# Fitting a minibinder to a DUF4469 domain

The target is a DUF4469 domain-containing protein from unclassified Candidatus Rokubacteria. Its binding site consists of an exposed strand, the proline-rich stretch that follows it, and the nearby C-terminal tail.

Target sequence: MDEQTGGPYLHFAVFCENVIEDKQGVLSLIRIIDRTVLTAAGPDAPEKMPPFPFSATIALGFKSGFAKGSWQVRIRPTNPDGQPLPEVSLPMQLEGDDRGQNIVLPVQLTLEQEGLYWFDVFVADALVTRMPFRVVYQRVSIRR

Starting binder, 91 residues: MEFLEEVKVISSFEYPEYNSIGFFFQLNGENVIAFFDKDDEDLGFEVVKVKDVTFFLYEEDGEVKLKKVKEGELEKFLKYVDELEEKRKNR

Co-folded model of the target and the binder:
Amino acid sequence: MDEQTGGPYLHFAVFCENVIEDKQGVLSLIRIIDRTVLTAAGPDAPEKMPPFPFSATIALGFKSGFAKGSWQVRIRPTNPDGQPLPEVSLPMQLEGDDRGQNIVLPVQLTLEQEGLYWFDVFVADALVTRMPFRVVYQRVSIRR
Amino acid sequence: MEFLEEVKVISSFEYPEYNSIGFFFQLNGENVIAFFDKDDEDLGFEVVKVKDVTFFLYEEDGEVKLKKVKEGELEKFLKYVDELEEKRKNR
């Protein structure tokens, strides 16, 4: 067995509004974000954020190092109260060396509270990063 | 009404506890929800301004509607609102 170990390595982990992949597999990450704002208008806007649909894209990049074969990536969200939300699990294939894999994962969920969410990213059960996402609810009331 | 135009509503929600309805839409890429309280019988409409755009929420035939004031038509719209307020105060 090769005594050298190392990898896989995280290259990037972001939320963005869109991802464009060209024919060579090169990504363009369009509007990297770490928060969203829901603006409620009207004098009767509720004090607590109502549930609303949210869409964004998670873009992850990994580089192999000495890692080869199939590796399990898990993404576990945690709501502002610290309670886990349903996680996503998917495989990635690594070829070793400086080669890697990019993961583009559309996210659609109903946000039920404002505050700081964390998306924990695991590779083979090891935490490799935590992606923060803040939901801000604000009310405006303008008559005439 | 010629000074009003349609709003592309992404979704709407009813809030039975408050007898209110909220309309989700986007304004220049920002998420907005506009609320109307069906129990607020004083005027029967709401005028809401977000980022220099004016919206009109009103009840018609038991249904709450959301419209946007056309660019350049605000003064005409406000005159209409003044007249509508006067009529409802005189009932």

All structures and outcomes here are computational predictions, untested by experiment.

The binder's third strand pairs with the target backbone at Thr39 and Ala41, with the first, second and fourth strands alongside. Each variant is made from the best design so far, the parent sequence, and compared with it. Substitutions carry forward only where stated.

## The paired strand and its neighbours

The first variant combines F35V and E85D. Binder Phe35, on the third strand, rests against target Ala40, Ala45, Pro46 and Pro50, while Glu85 in the binder's helix forms a salt bridge with target Arg144. With these substitutions, predicted binding comes out about equal to the parent's. Aspartate preserves the bridge. Valine loses the prolines but keeps the backbone bond to target Ala41 and touches Asp44 and Ala45, which may suffice here.

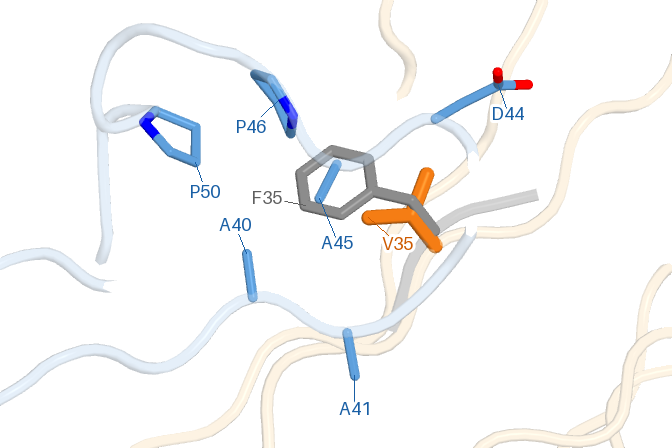
F35V, with the old side chain gray, the new one orange, and target Ala40, Ala41, Asp44, Ala45, Pro46 and Pro50 blue. Here and below, any dashes link polar atoms that lie close in one sampled model; some don't hold up in repeat predictions, and the text doesn't count them.

Next come S11F and V47Q. Binder Ser11, on the first strand, has no stable target contact, and Val47, on the fourth, grazes target Ile142, Arg143 and Arg144. The change hurts predicted binding. The binder cannot be placed reliably, so contacts offer no explanation.

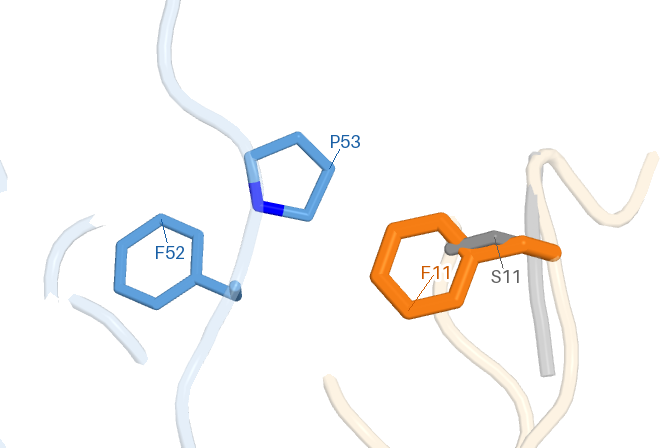
S11F, shown with target Phe52 and Pro53.

V32K and K49E alter binder Val32, which skims target Leu38 and Thr39, and binder Lys49, which leans on target Ile142. The computed effect on binding is detrimental. No dependable arrangement emerges. Losing a strand-favoring valine might unsettle the pairing, but the charge reversal could equally be responsible.

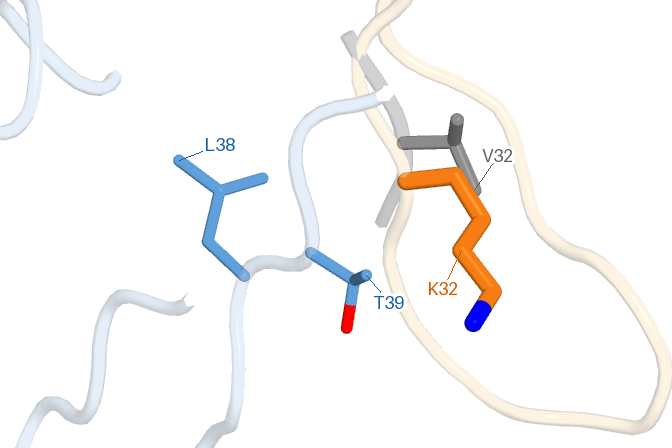
V32K beside target Leu38 and Thr39.

Let's talk about I33V and D37N. Binder Ile33 sits against target Leu38 and Ala40, while binder Asp37 lies close to another negative charge, target Asp44. The pair helps predicted binding and gives us a new parent sequence. Valine preserves the packing and backbone bonds, and asparagine hydrogen-bonds to target Asp44. Relief of charge repulsion is a plausible reason, though neither substitution is tested alone.

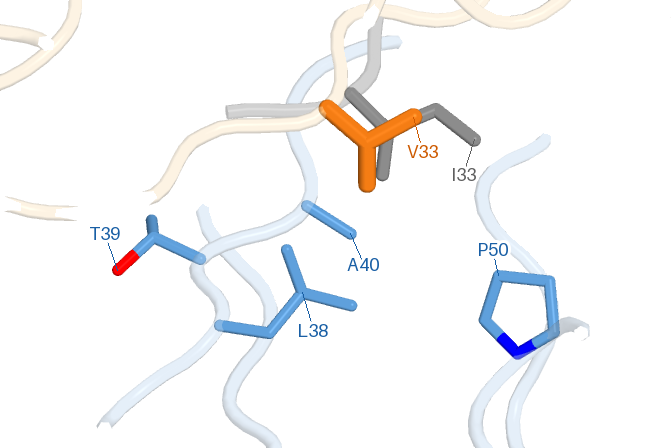
I33V among target Leu38, Thr39, Ala40 and Pro50.

## The helix and the target's tail

V81A and E85S shorten binder Val81 and Glu85, both now only brushing target Arg144. With these substitutions, modelled binding comes out about level with the parent's. Neither new residue holds a target contact, suggesting that this part of the helix contributes little.

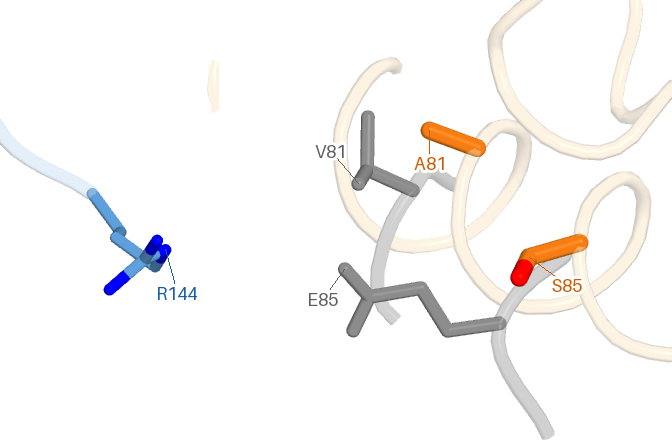
V81A and E85S, shown with target Arg144.

## Along the sheet to the target's loop

Y15L and N31P come next. Binder Tyr15 lies against target Pro50 and Pro51, hydrogen-bonding to the latter's backbone. Binder Asn31 hydrogen-bonds to target Thr36 and touches Leu38 and Phe52. The change helps predicted binding, and both substitutions join the parent sequence.

Leucine now meets target Pro46. Proline gives up the bond to target Thr36 but retains the nonpolar contacts and the backbone bond to Thr39. Elsewhere, binder Tyr18 reaches target Asp44, and binder Ser20 hydrogen-bonds to it. The gain may reflect a better seating of the whole sheet.

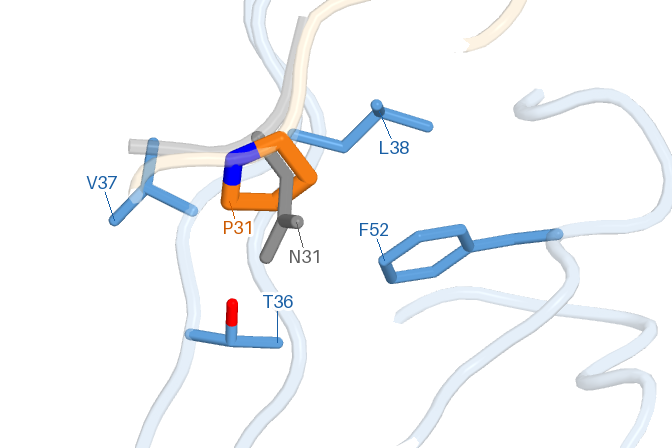
N31P among target Thr36, Val37, Leu38 and Phe52.

A34G and E46S trim binder Ala34, which grazes target Ala41, and binder Glu46, which rests on target Pro43. Their effect on predicted binding is detrimental. Serine hardly reaches that proline, and binder Ser20 loses its hydrogen bond to target Asp44. Reduced packing or a strand loosened by glycine could account for it.

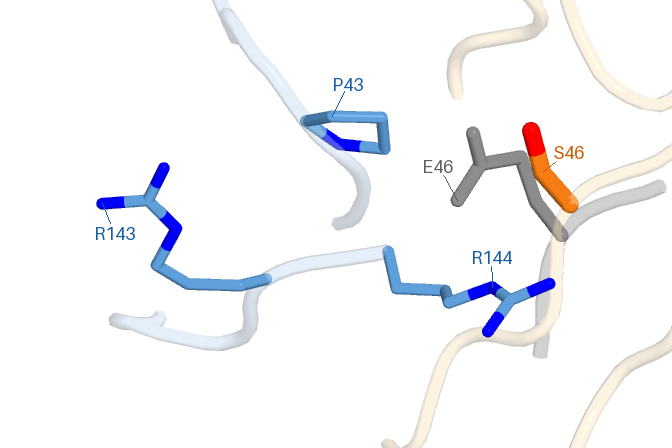
E46S near target Pro43, Arg143 and Arg144.

Consider F35L with V47I. Binder Phe35 now covers target Ala45 and Pro46, while binder Val47 skims the target's tail. The pair is predicted to hurt binding severely. Leucine misses target Pro46, isoleucine remains peripheral, and binder Ser20 loses its hydrogen bond. The ring may matter more in this parent than at the start, when valine was tolerated.

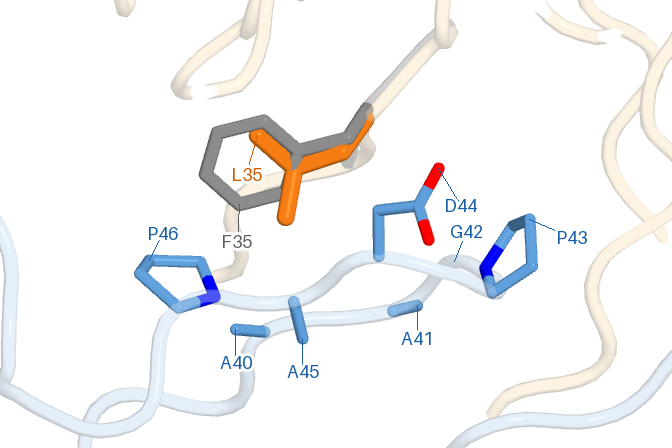
F35L beside the target stretch from Ala40 to Pro46.

S20R and N37Y replace binder Ser20 and Asn37, both hydrogen-bond partners of target Asp44. With these substitutions, computed binding comes out weaker. Arginine forms a salt bridge with target Asp44 and bonds to the backbone of Pro43, but the new tyrosine finds no lasting contact and binder Tyr18 disengages. The added charge pair apparently cannot offset those losses.

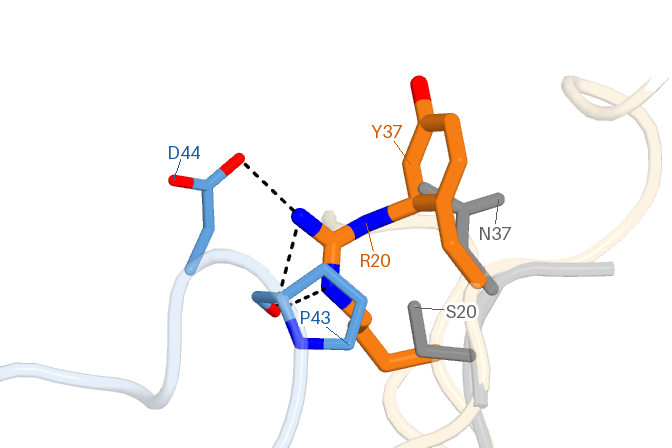
S20R and N37Y with target Pro43 and Asp44.

## The nonpolar patch and the prolines

F24T and L43E change binder Phe24, which reaches from the second strand to target Leu38, Phe52 and Pro53, and binder Leu43, a loop residue brushing target Arg144. The change hurts predicted binding greatly, leaving no trustworthy placement. Threonine is probably too small to cover that greasy patch, although the glutamate may contribute.

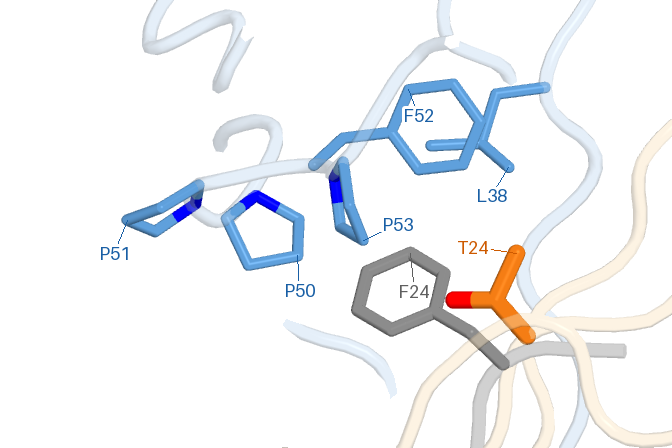
F24T with target Leu38, Pro50, Pro51, Phe52 and Pro53.

L15E and P31K put charges at binder Leu15, which touches target Pro46, and binder Pro31, which touches target Leu38 and Phe52. The modelled effect on binding is unfavorable. Lysine keeps proline's contacts, but glutamate loses touch with the target and binder Ser20's hydrogen bond disappears. These nonpolar surfaces likely offer charged groups little in return for shedding water.

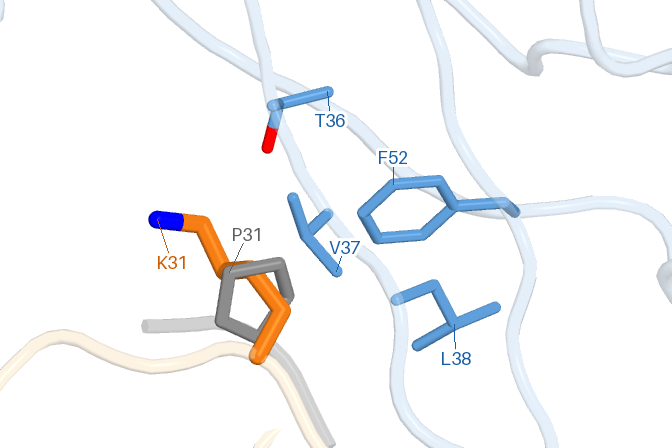
P31K among target Thr36, Val37, Leu38 and Phe52.

Now take P31F and F35W, which enlarge binder Pro31, against target Leu38 and Phe52, and binder Phe35, against target Ala45 and Pro46. Together they weaken predicted binding sharply. The new residues add hydrogen bonds to the target backbone at Val37 and Asp44, yet binder Tyr18 loses its packing and Ser20 its hydrogen bond. The extra bulk may shift the target's loop away from them.

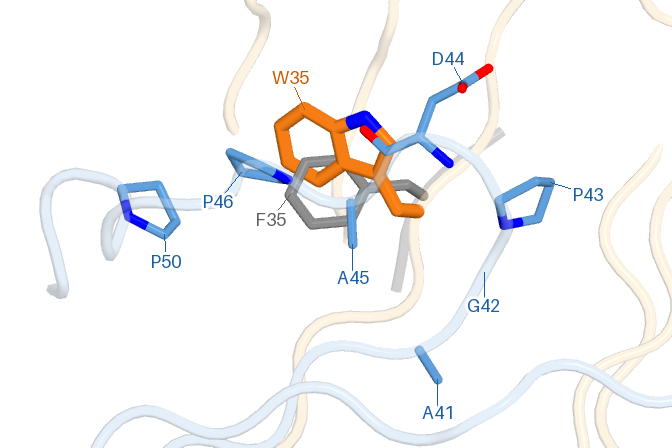
F35W beside target Ala41 through Pro46, and Pro50.

F24D and F35L remove binder Phe24 from the patch around target Phe52, and binder Phe35 from target Ala45 and Pro46. With both rings gone, predicted binding comes out far weaker. There is no reliable complex to inspect, but pressing an aspartate against nonpolar residues is probably costly, and the leucine may add to the damage.

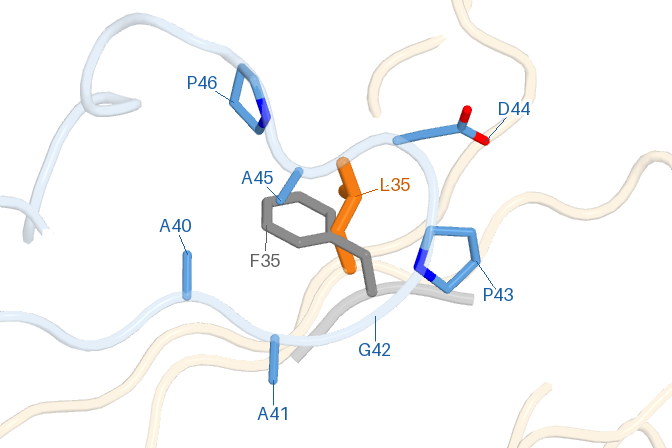
F35L, with the variant overlaid on the earlier design's pose, beside target Ala40 through Pro46.

## The rim of the interface

Y18R and V48W alter binder Tyr18, a loop residue against target Asp44, and binder Val48, which meets target Ala41 from the fourth strand. The change is roughly neutral for predicted binding. Arginine makes a salt bridge with target Asp44, and tryptophan spreads across the target's loop and tail, while binder Leu15 leaves target Pro46. A broader footprint evidently need not be a better one.

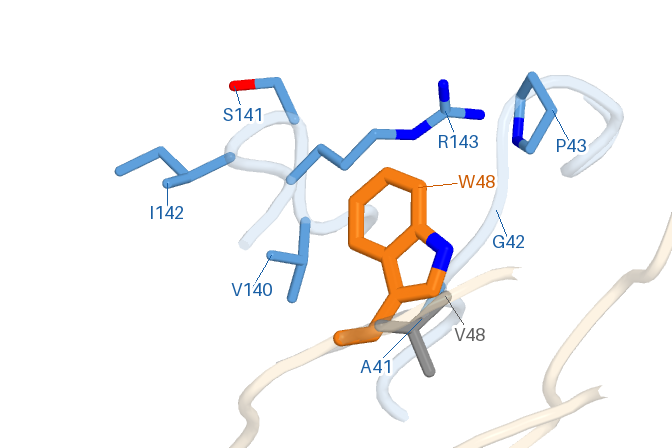
V48W with target Ala41 through Pro43 and Val140 through Arg143.

F13L and Y18V shrink binder Phe13, on target Pro50, and binder Tyr18, on target Asp44. Their effect on computed binding is favorable, and this variant becomes the parent sequence. Both smaller residues keep their partners, and binder Phe35 now also touches target Asp44. Less bulk may let the target's loop settle closer, though the contacts change too little to be sure.

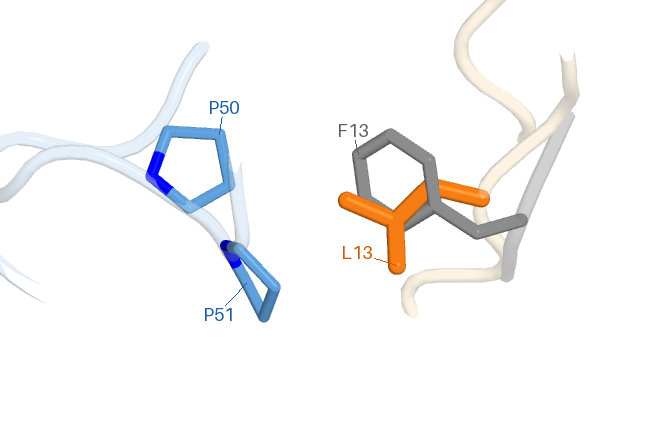
F13L beside target Pro50 and Pro51.

## The centre of the sheet

Let's turn to F24V and A34W. Binder Phe24 covers target Leu38, Phe52 and Pro53, while binder Ala34 only brushes target Ala41. The pair hurts predicted binding badly. Tryptophan settles against that alanine, but valine reaches only target Phe52, and binder Asn37, Leu43 and Glu46 lose packing. An underfilled patch would fit the other replacements of binder Phe24, though tryptophan may also displace the sheet.

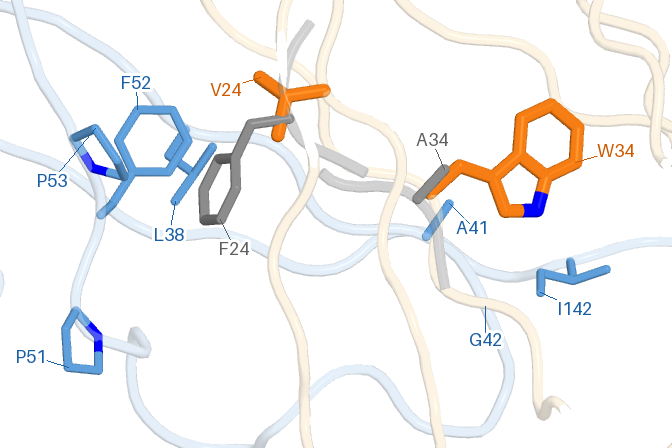
F24V and A34W with target residues including Leu38, Ala41, Phe52 and Pro53.

F35M and F45W replace binder Phe35, against target Asp44, Ala45 and Pro46, and binder Phe45, whose backbone hydrogen-bonds to target Arg144. With these substitutions, modelled binding comes out weaker. Methionine keeps target Ala45 and Pro46, but tryptophan has no steady partner, and binder Leu13, Val18 and Ser20 all lose interactions. A flexible chain may support the loop less well than a ring, or the lost tail contact may matter.

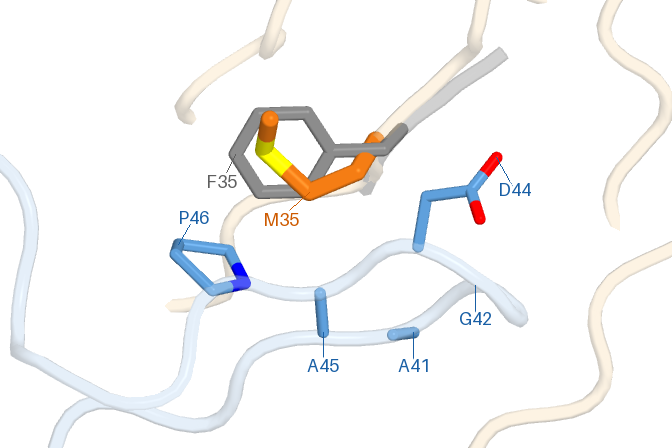
F35M beside target Ala41, Gly42, Asp44, Ala45 and Pro46.

F35S and N37H change binder Phe35, lying along that same target loop, and binder Asn37, hydrogen-bonded to target Asp44. The change hurts predicted binding severely. Histidine preserves asparagine's contacts, whereas serine keeps only the backbone bond to target Ala41, and binder Leu13 and Ser20 come away. Lost packing at binder position 35 seems a likely contributor, though it is not isolated.

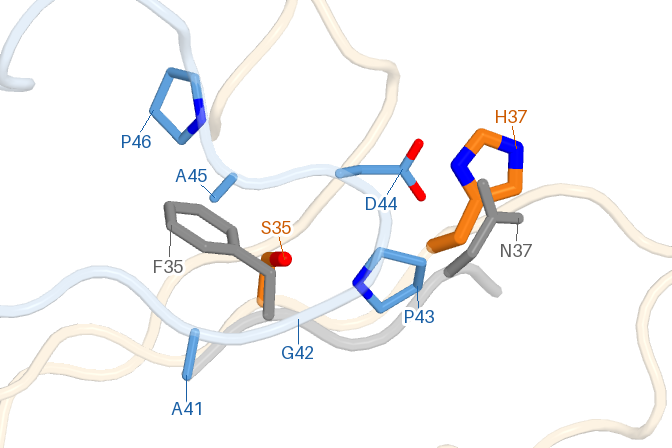
F35S and N37H beside target Ala41 through Pro46.

## What this target wants from a binder

The best design carries F13L, Y15L, Y18V, N31P, I33V and D37N. It is predicted to bind far better than the starting design, with a confidently modelled interface.

Final sequence: MEFLEEVKVISSLELPEVNSIGFFFQLNGEPVVAFFNKDDEDLGFEVVKVKDVTFFLYEEDGEVKLKKVKEGELEKFLKYVDELEEKRKNR

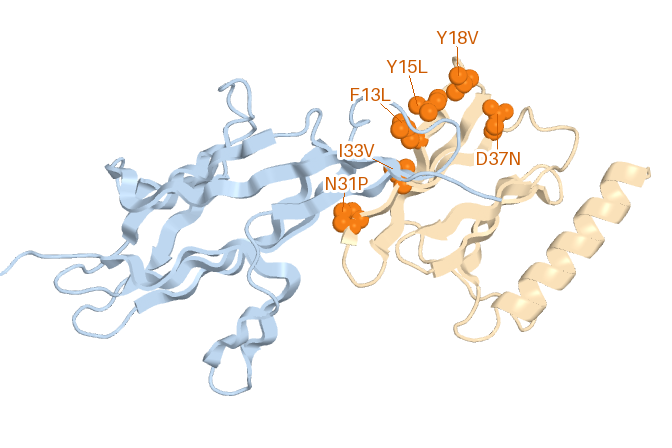
The final complex, with the target pale blue, the binder pale orange, and side chains that differ from the start as orange spheres.

The predictions favor a binder strand that pairs with target Thr39 and Ala41, with compact, nonpolar Pro31 and Val33 on the binder lying against target Leu38. They also favor phenylalanine at binder position 24, over target Leu38, Phe52 and Pro53, and at binder position 35, along target Asp44 to Pro46. Every variant replacing the former fares far worse. Replacing the latter is tolerated only with valine in the starting design.

Around target Asp44, the preference is for neutral hydrogen-bond donors, binder Ser20 and Asn37. Modest aliphatic side chains suit the rim, with binder Leu13 and Leu15 on the target's prolines and binder Val18 beside its aspartate.

The predictions argue against an acid facing target Asp44, charges on the nonpolar surfaces, and enlarging binder positions 31 and 35 together. Extra salt bridges or wider contact with the target's tail bring no evident gain. Since every variant changes two residues, these preferences for individual positions remain inferences.